The target was the copper-binding protein CusF from Alphaproteobacteria, possibly a single domain of it. Its site was a surface made mostly of β-strands, with both polar and nonpolar side chains.

Target sequence: MKKILPAILLAIATAGASQPAFAHGATQPKHGGIVSMSGETLFELVNAPTGIQLFVVDDDEPVVATAMTAKLSLDAGGKTQNIMLKPAAGNRFDGPVLKLKPGAKLGVLVIDKTSQAHLGTTFIIK

The starting design was a three-helix minibinder of 65 residues: MSYEEMRRELERLIREHRDAIVDYEDLRMFAYLLQRGDRPGEYSEEFEEMLDRAIRELYEEYFEQ

In silico complex, binder last:
């Protein structure tokens, strides 16, 4: 017993206090990947055995992958390599199997085909 | 893509995604990402010089002020 007072009075466990623990804007991965946010755009990158997966949510709304183009840029060995992703179901874009070393940087660029909006971020692989 | 086109699009990315650009290397990655198409990266020396010039000018203008 660290403190003598019964600080566990029901008044401390108020319902209002539980909301700060789940504040809006928490960036937990939905697909088990790593998350990066730039502006109002949330990107999730999953390095799946079948290939890279990118999920994009813009202003809390999943994008329509088929309405967009998506590319990755790798900085490996002093040479930059671009990789075009393919739109898949929902807000997912699919790429090839990549061997990503810890510390590797990936650039992401997603472009809306109609509006020409540019959505981008960078990832650092852990 | 022309020098003016590249510079304009890269400048737009800086204005809209400043928080995704921490250093010179990040800006360089976006310059390459802006290249049109899904062709394999076959960049001439002239193209690489164009990219390097645009990247250096914009980095100096927006990040070294």
């Amino acid at each position: 017993m660290k403190k003598i007072l019964p600080a566990i009075l029901l008044a401390i466990a108020t319902a209002g206090a539980s909301q700060p623990a789940f504040a809006h804007g928490a960036t937990q991965p939905k697909h088990g990947g790593i998350v990066s946010m730039s502006g109002e755009t949330l990107f999730e990158l999953v390095n799946a055995p079948t290939g890279i997966q990118l999920f994009v949510v813009d202003d809390d709304e999943p994008v329509v992958a088929t309405a967009m183009t998506a590319k990755l840029s790798l900085d490996a060995g002093g040479k930059t390599q671009n990789i075009m992703l393919k739109p898949a179901a929902g807000n997912r874009f699919d790429g090839p199997v990549l061997k990503l070393k810890p510390g590797a940087k990936l650039g992401v660029l997603v472009i809306d085909k109609t509006s020409q909006a540019h959505l981008g971020t960078t990832f650092i692989i852990k | 893509m022309s020098y003016e086109e590249m510079r304009r699009e890269l400048e737009r990315l800086i204005r809209e995604h400043r928080d995704a650009i921490v250093d010179y290397e990040d800006l360089r990655m976006f310059a390459y990402l802006l290249q049109r198409g899904d062709r394999p990266g076959e960049y001439s020396e002239e193209f690489e010089e164009m990219l390097d010039r645009a990247i250096r000018e914009l980095y100096e203008e927006y990040f070294e002020q």

None of these binders was made or assayed, and all structures and binding outcomes were computed.

## Round 1: M29W

The first replacement, M29W, changed a helix 2 methionine that lay against the target's Ser73, Lys105 and Leu106. The variant's predicted association with the target was disfavored relative to the incumbent, here the starting design. No reliable pose emerged, but a rigid indole may not fit where flexible methionine did.

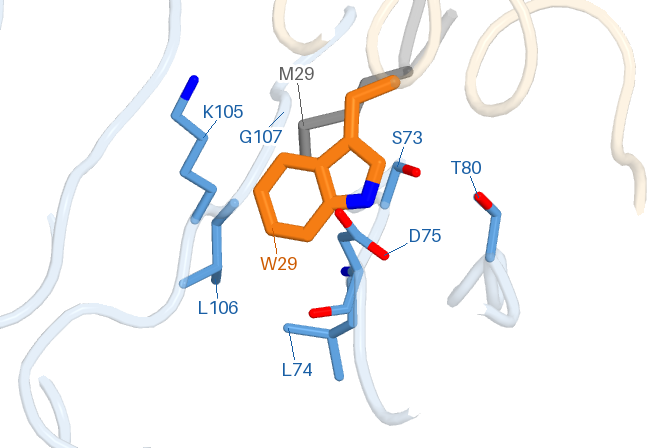
M29W overlaid on the earlier pose near target Ser73, Lys105 and Leu106, with the old side chain gray, the new one orange and target residues blue. Here and below, any dashes link polar atoms that lie close in one sampled model; the description keeps to bonds found in a majority of the models.

## Round 2: L33A

L33A shortened a helix 2 leucine that contacted target Lys71 through Ser73 and Gly107 through Leu109. Our calculations indicated that it disfavored complex formation. The variant could not be placed with confidence, and alanine probably left too little nonpolar bulk to cover these strands.

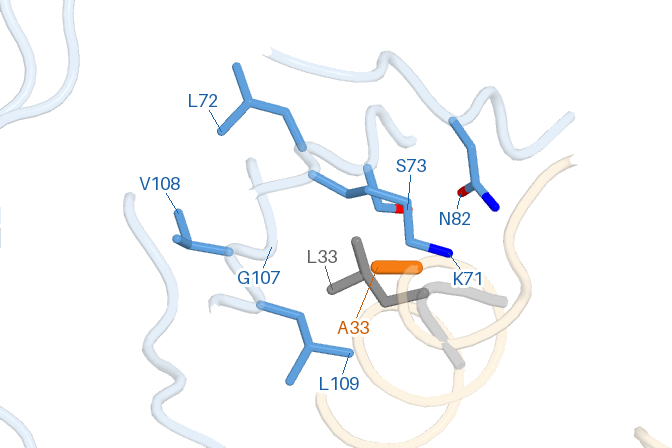
L33A overlaid on the earlier pose, with target Lys71 to Ser73 and Gly107 to Leu109.

## Round 3: H17S

H17S replaced a helix 1 histidine that rested on target His118 through Gly120 and hydrogen-bonded to Ser38 and the backbone of His118 and Gly120. Basically, it pushed predicted binding sharply upward, and the variant became the incumbent. Serine kept the backbone bonds, while binder Arg12 and Glu16 gained bonds to the target backbone at Ser115 and His118, respectively. Removing the bulky ring may have let helix 1 settle against the strand.

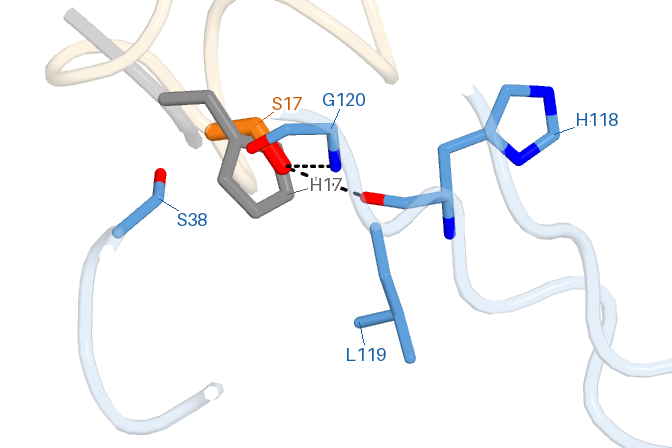
H17S beside target Ser38, His118, Leu119 and Gly120.

## Round 4: E16N

E16N altered the helix 1 glutamate that now bonded to the backbone of target His118. The modelled interface was plausibly less stable than the incumbent's. Asparagine only grazed target Ala117 and His118, and binder Arg12 lost its bond to Ser115. A neutral amide may be a weaker partner for this backbone than a carboxylate.

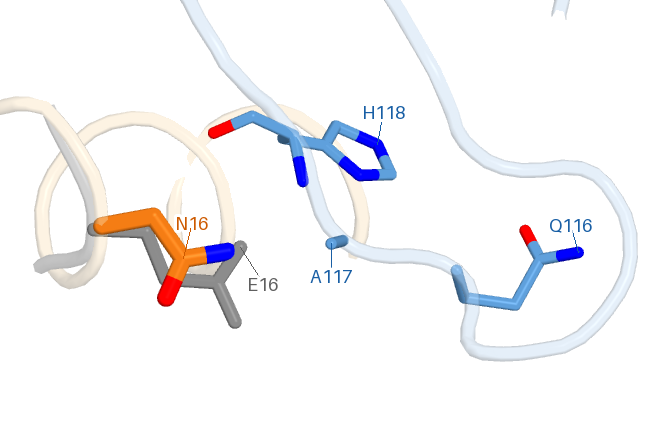
E16N near target Gln116, Ala117 and His118.

## Round 5: A20D

A20D changed a helix 1 alanine sitting against target Gly120 and Thr121. The variant's predicted affinity sank far below the incumbent's. Its pose was uncertain, but such a close approach probably left little room for a larger, charged group.

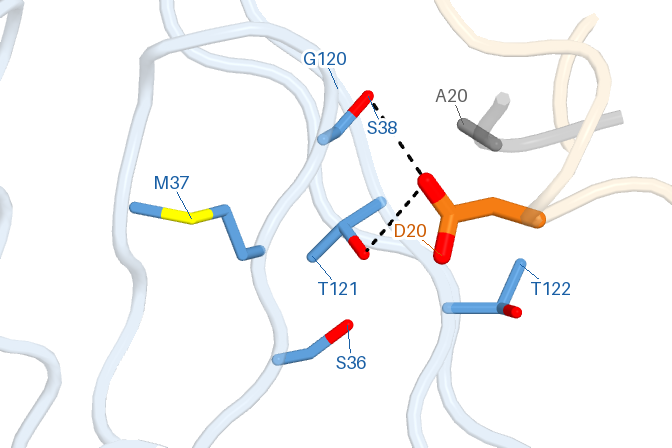
A20D near target Ser38, Gly120 and Thr121.

## Round 6: D26E

D26E lengthened the helix 2 aspartate that formed a salt bridge with target Lys105. The prediction flagged a steep drop in affinity. The bridge survived, but binder Asp19 lost contact with target Ser38, and binder Phe30 with Thr122. The extra methylene may have shifted the helices, though the contacts did not explain so large a loss.

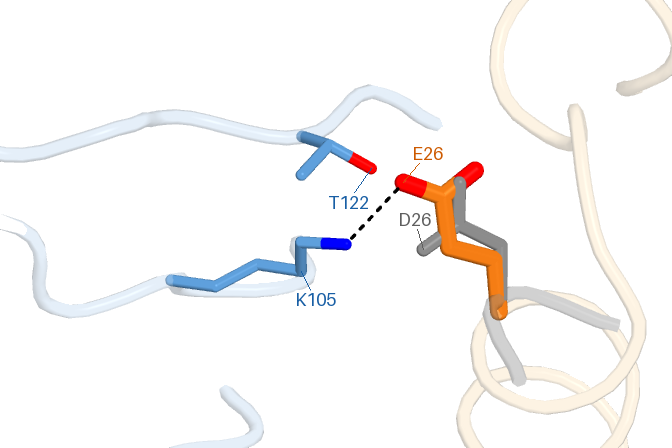
D26E with target Lys105 and Thr122.

## Round 7: E16I

E16I put isoleucine in place of the binder glutamate bonded to the backbone of target His118. Predicted association was strongly disfavored relative to the incumbent. No dependable pose was found. A hydrocarbon side chain cannot form that hydrogen bond, which likely contributed.

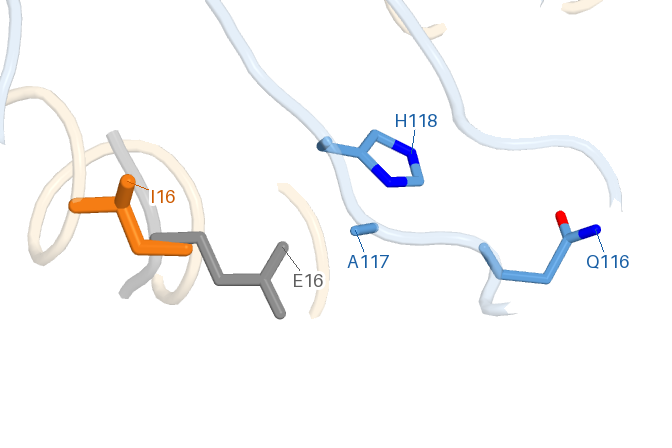
E16I beside target Gln116, Ala117 and His118.

## Round 8: A54V

A54V enlarged a helix 3 alanine that had no lasting contact with the target. Our calculations indicated that it favored complex formation, and it was carried forward. Valine also stayed off the target, while binder Pro40 gained contact with target Asn82. Altered packing within the binder was a possible cause, but the contacts left this open.

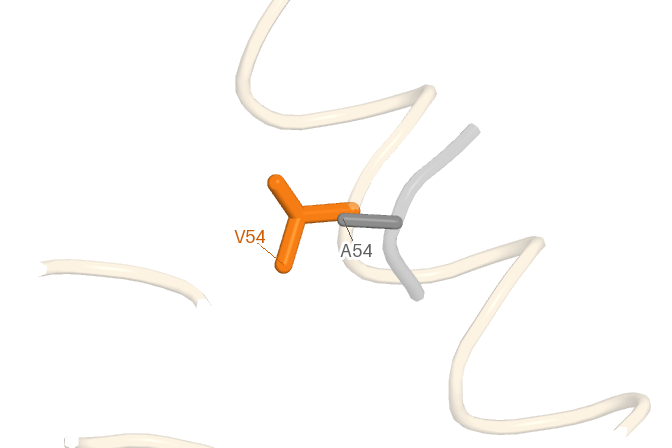
A54V, with no target residue close enough to be drawn.

## Round 9: E16D

E16D shortened the binder's acidic side chain bonded to the backbone of target His118. It pushed predicted binding upward and joined the incumbent. Aspartate kept the bond and also nestled against His118, although binder Arg12 lost its bond to target Ser115. A carboxylate on a shorter tether seemed to suit this spacing.

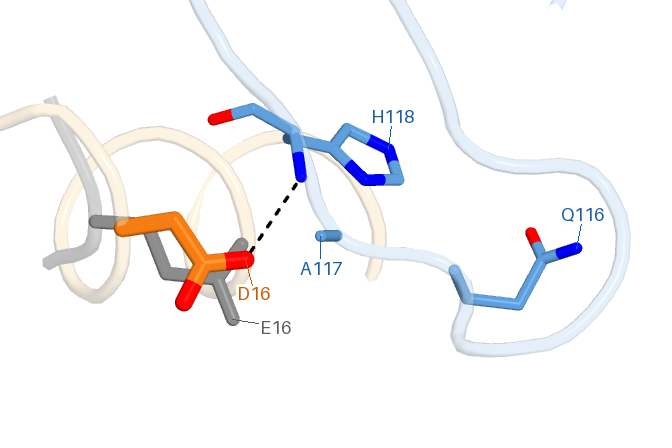
E16D next to target Gln116, Ala117 and His118.

## Round 10: D16W, A20Y and D26E

This round combined D16W, A20Y and D26E. Binder Asp16 had engaged target His118, Ala20 had touched Gly120 and Thr121, and Asp26 had paired with Lys105. The modelled interface was plausibly far less stable, and no trustworthy pose resulted. The aromatic rings may have crowded helix 1 away, but D26E had already fared badly alone, so blame could not be divided.

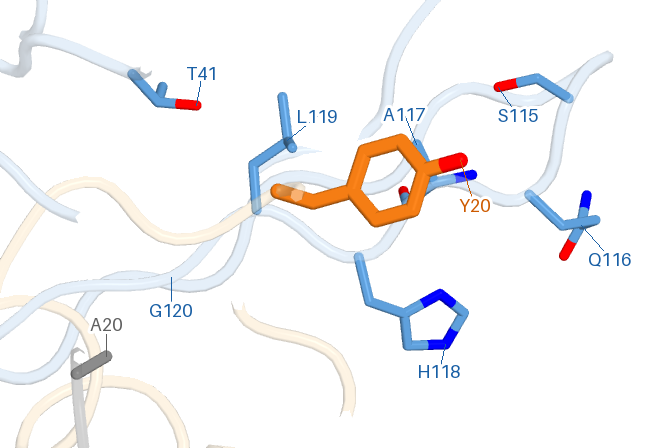
A20Y overlaid on the earlier pose, near target Thr41 and Ser115 through Gly120.

## Round 11: L13M

L13M exchanged a helix 1 leucine that leaned on target His118. Predicted affinity stayed about level with the incumbent's, and the replacement was not kept. Methionine reached target Leu109 as well as His118, suggesting that either nonpolar side chain served adequately.

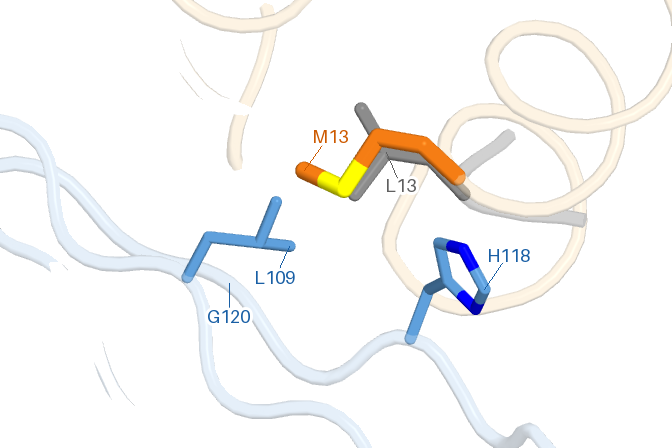
L13M with target Leu109, His118 and Gly120.

## Round 12: E9K, R12H and A20L

E9K, R12H and A20L came together in helix 1. Binder Glu9 had hydrogen-bonded to target His118, Arg12 had lain against it, and Ala20 had met Gly120 and Thr121. The predicted affinity was marked far down. Lys9 made no persistent contact, His12 touched target Gln116 and His118, and Leu20 kept alanine's partners, while binder Ser17 lost its bonds to the target backbone. Leucine may have propped the helix away, but no replacement was tested alone.

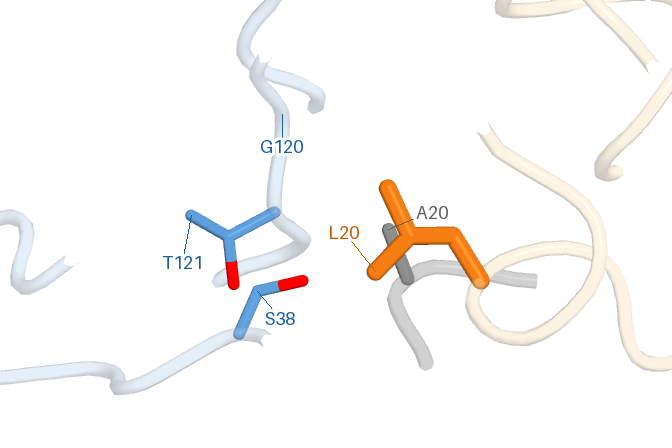
A20L near target Ser38, Gly120 and Thr121.

## Round 13: D16S

D16S replaced the binder aspartate that touched target His118 and bonded to its backbone. The variant's computed association was disfavored relative to the incumbent. Serine retained the bond but not the packing, and binder Ser17 lost its own bond to His118. As with asparagine, polarity without negative charge appeared insufficient.

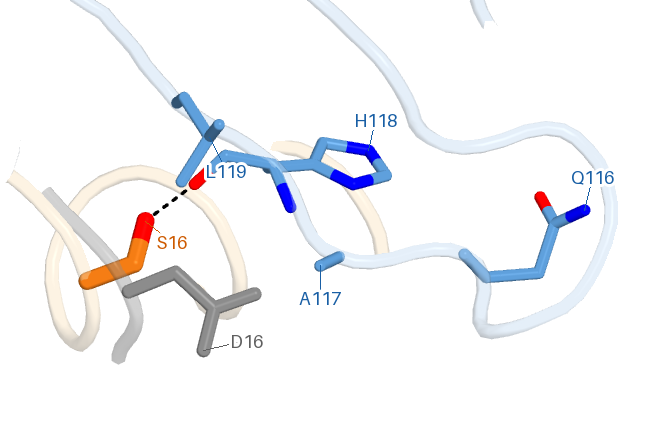
D16S beside target Gln116 through Leu119.

## Round 14: L13M, S17I and Y32R

This variant carried L13M, S17I and Y32R. Binder Leu13 had touched target His118, Ser17 had bonded to the backbone of His118 and Gly120, and Tyr32 in helix 2 had bonded through its backbone to Asn82. Our calculations indicated that the set favored complex formation, and all three entered the incumbent.

Met13 contacted target Leu109 and His118, Ile17 lay on His118 and Leu119, and Arg32 only brushed Asn82. Binder Asp16 gained a further bond to His118, while Glu9 lost its own. Nonpolar packing may have compensated for serine's lost bonds. L13M alone had been neutral, but the gain could not be assigned to any one replacement.

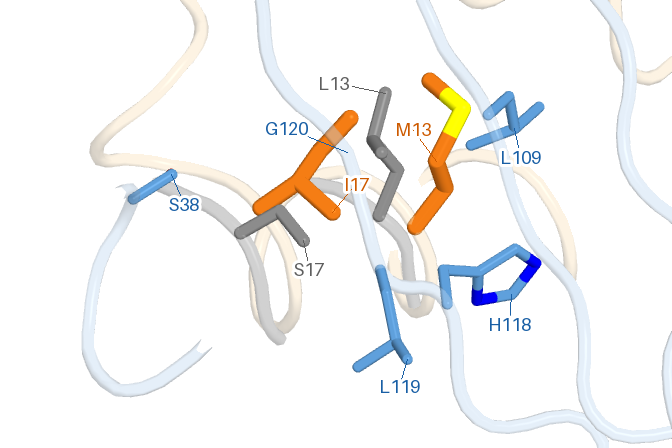
S17I and L13M with target Leu109, His118, Leu119 and Gly120.

## Round 15: R12N

R12N shortened the helix 1 arginine lying against target His118. It moved predicted binding essentially nowhere, and the incumbent stood. Asparagine scarcely reached His118, so arginine's contact probably contributed little by this stage.

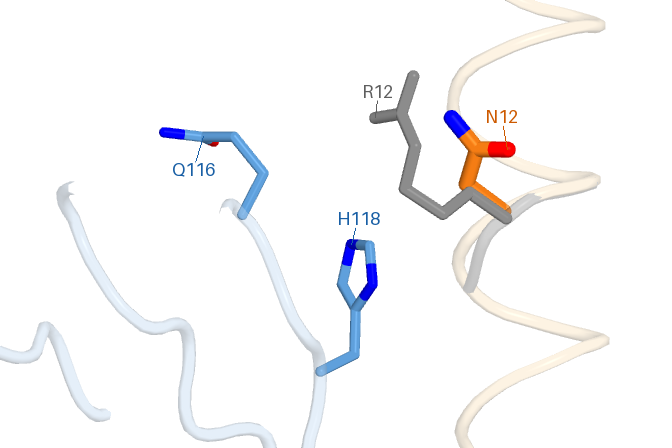
R12N near target Gln116 and His118.

## Round 16: D52E

D52E lengthened a helix 3 aspartate that had no steady contact with the target. The modelled interface was plausibly as stable as before, and the replacement was not adopted. Glutamate likewise stayed clear of the target, consistent with a conservative change outside the site.

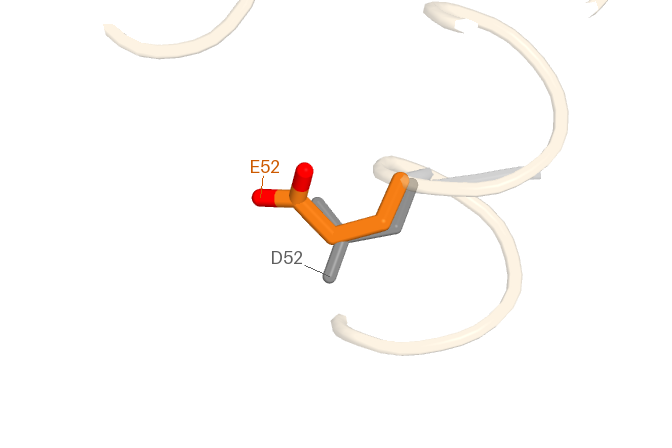
D52E, with no target residue near enough to be shown.

## Final design and target preferences

The best design came from round 14 and differed from the start by L13M, E16D, H17I, Y32R and A54V. It was predicted to bind far better than the starting design, with a confidently modelled interface.

Final sequence: MSYEEMRRELERMIRDIRDAIVDYEDLRMFARLLQRGDRPGEYSEEFEEMLDRVIRELYEEYFEQ

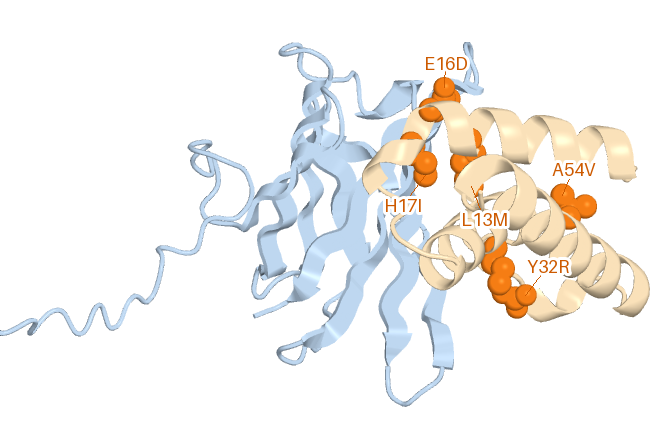
The final complex, with the target pale blue, the binder pale orange and side chains that differ from the start as orange spheres.

In helix 1, the predictions favored a binder that gathered around target His118. Position 16 preferred a short acid, with aspartate ahead of glutamate and neutral replacements disfavored. Position 13 accepted leucine or methionine. At position 17, serine outperformed histidine, and isoleucine served in the best combination. Position 12 tolerated asparagine in place of arginine.

In helix 2, the predictions favored nonpolar coverage of the strands, with binder Met29 on target Ser73 and Gly107, and binder Phe30, Leu33 and Leu34 around target Leu109. Aspartate was the preferred length at binder position 26 for pairing with target Lys105. Away from the interface, valine was favored over alanine at position 54.

The changes the predictions argued against were enlarging binder Met29 to tryptophan, trimming Leu33 to alanine, lengthening Asp26 and removing the charge at position 16. Every variant with a residue larger than alanine at position 20 also fared much worse, though only aspartate was tried alone.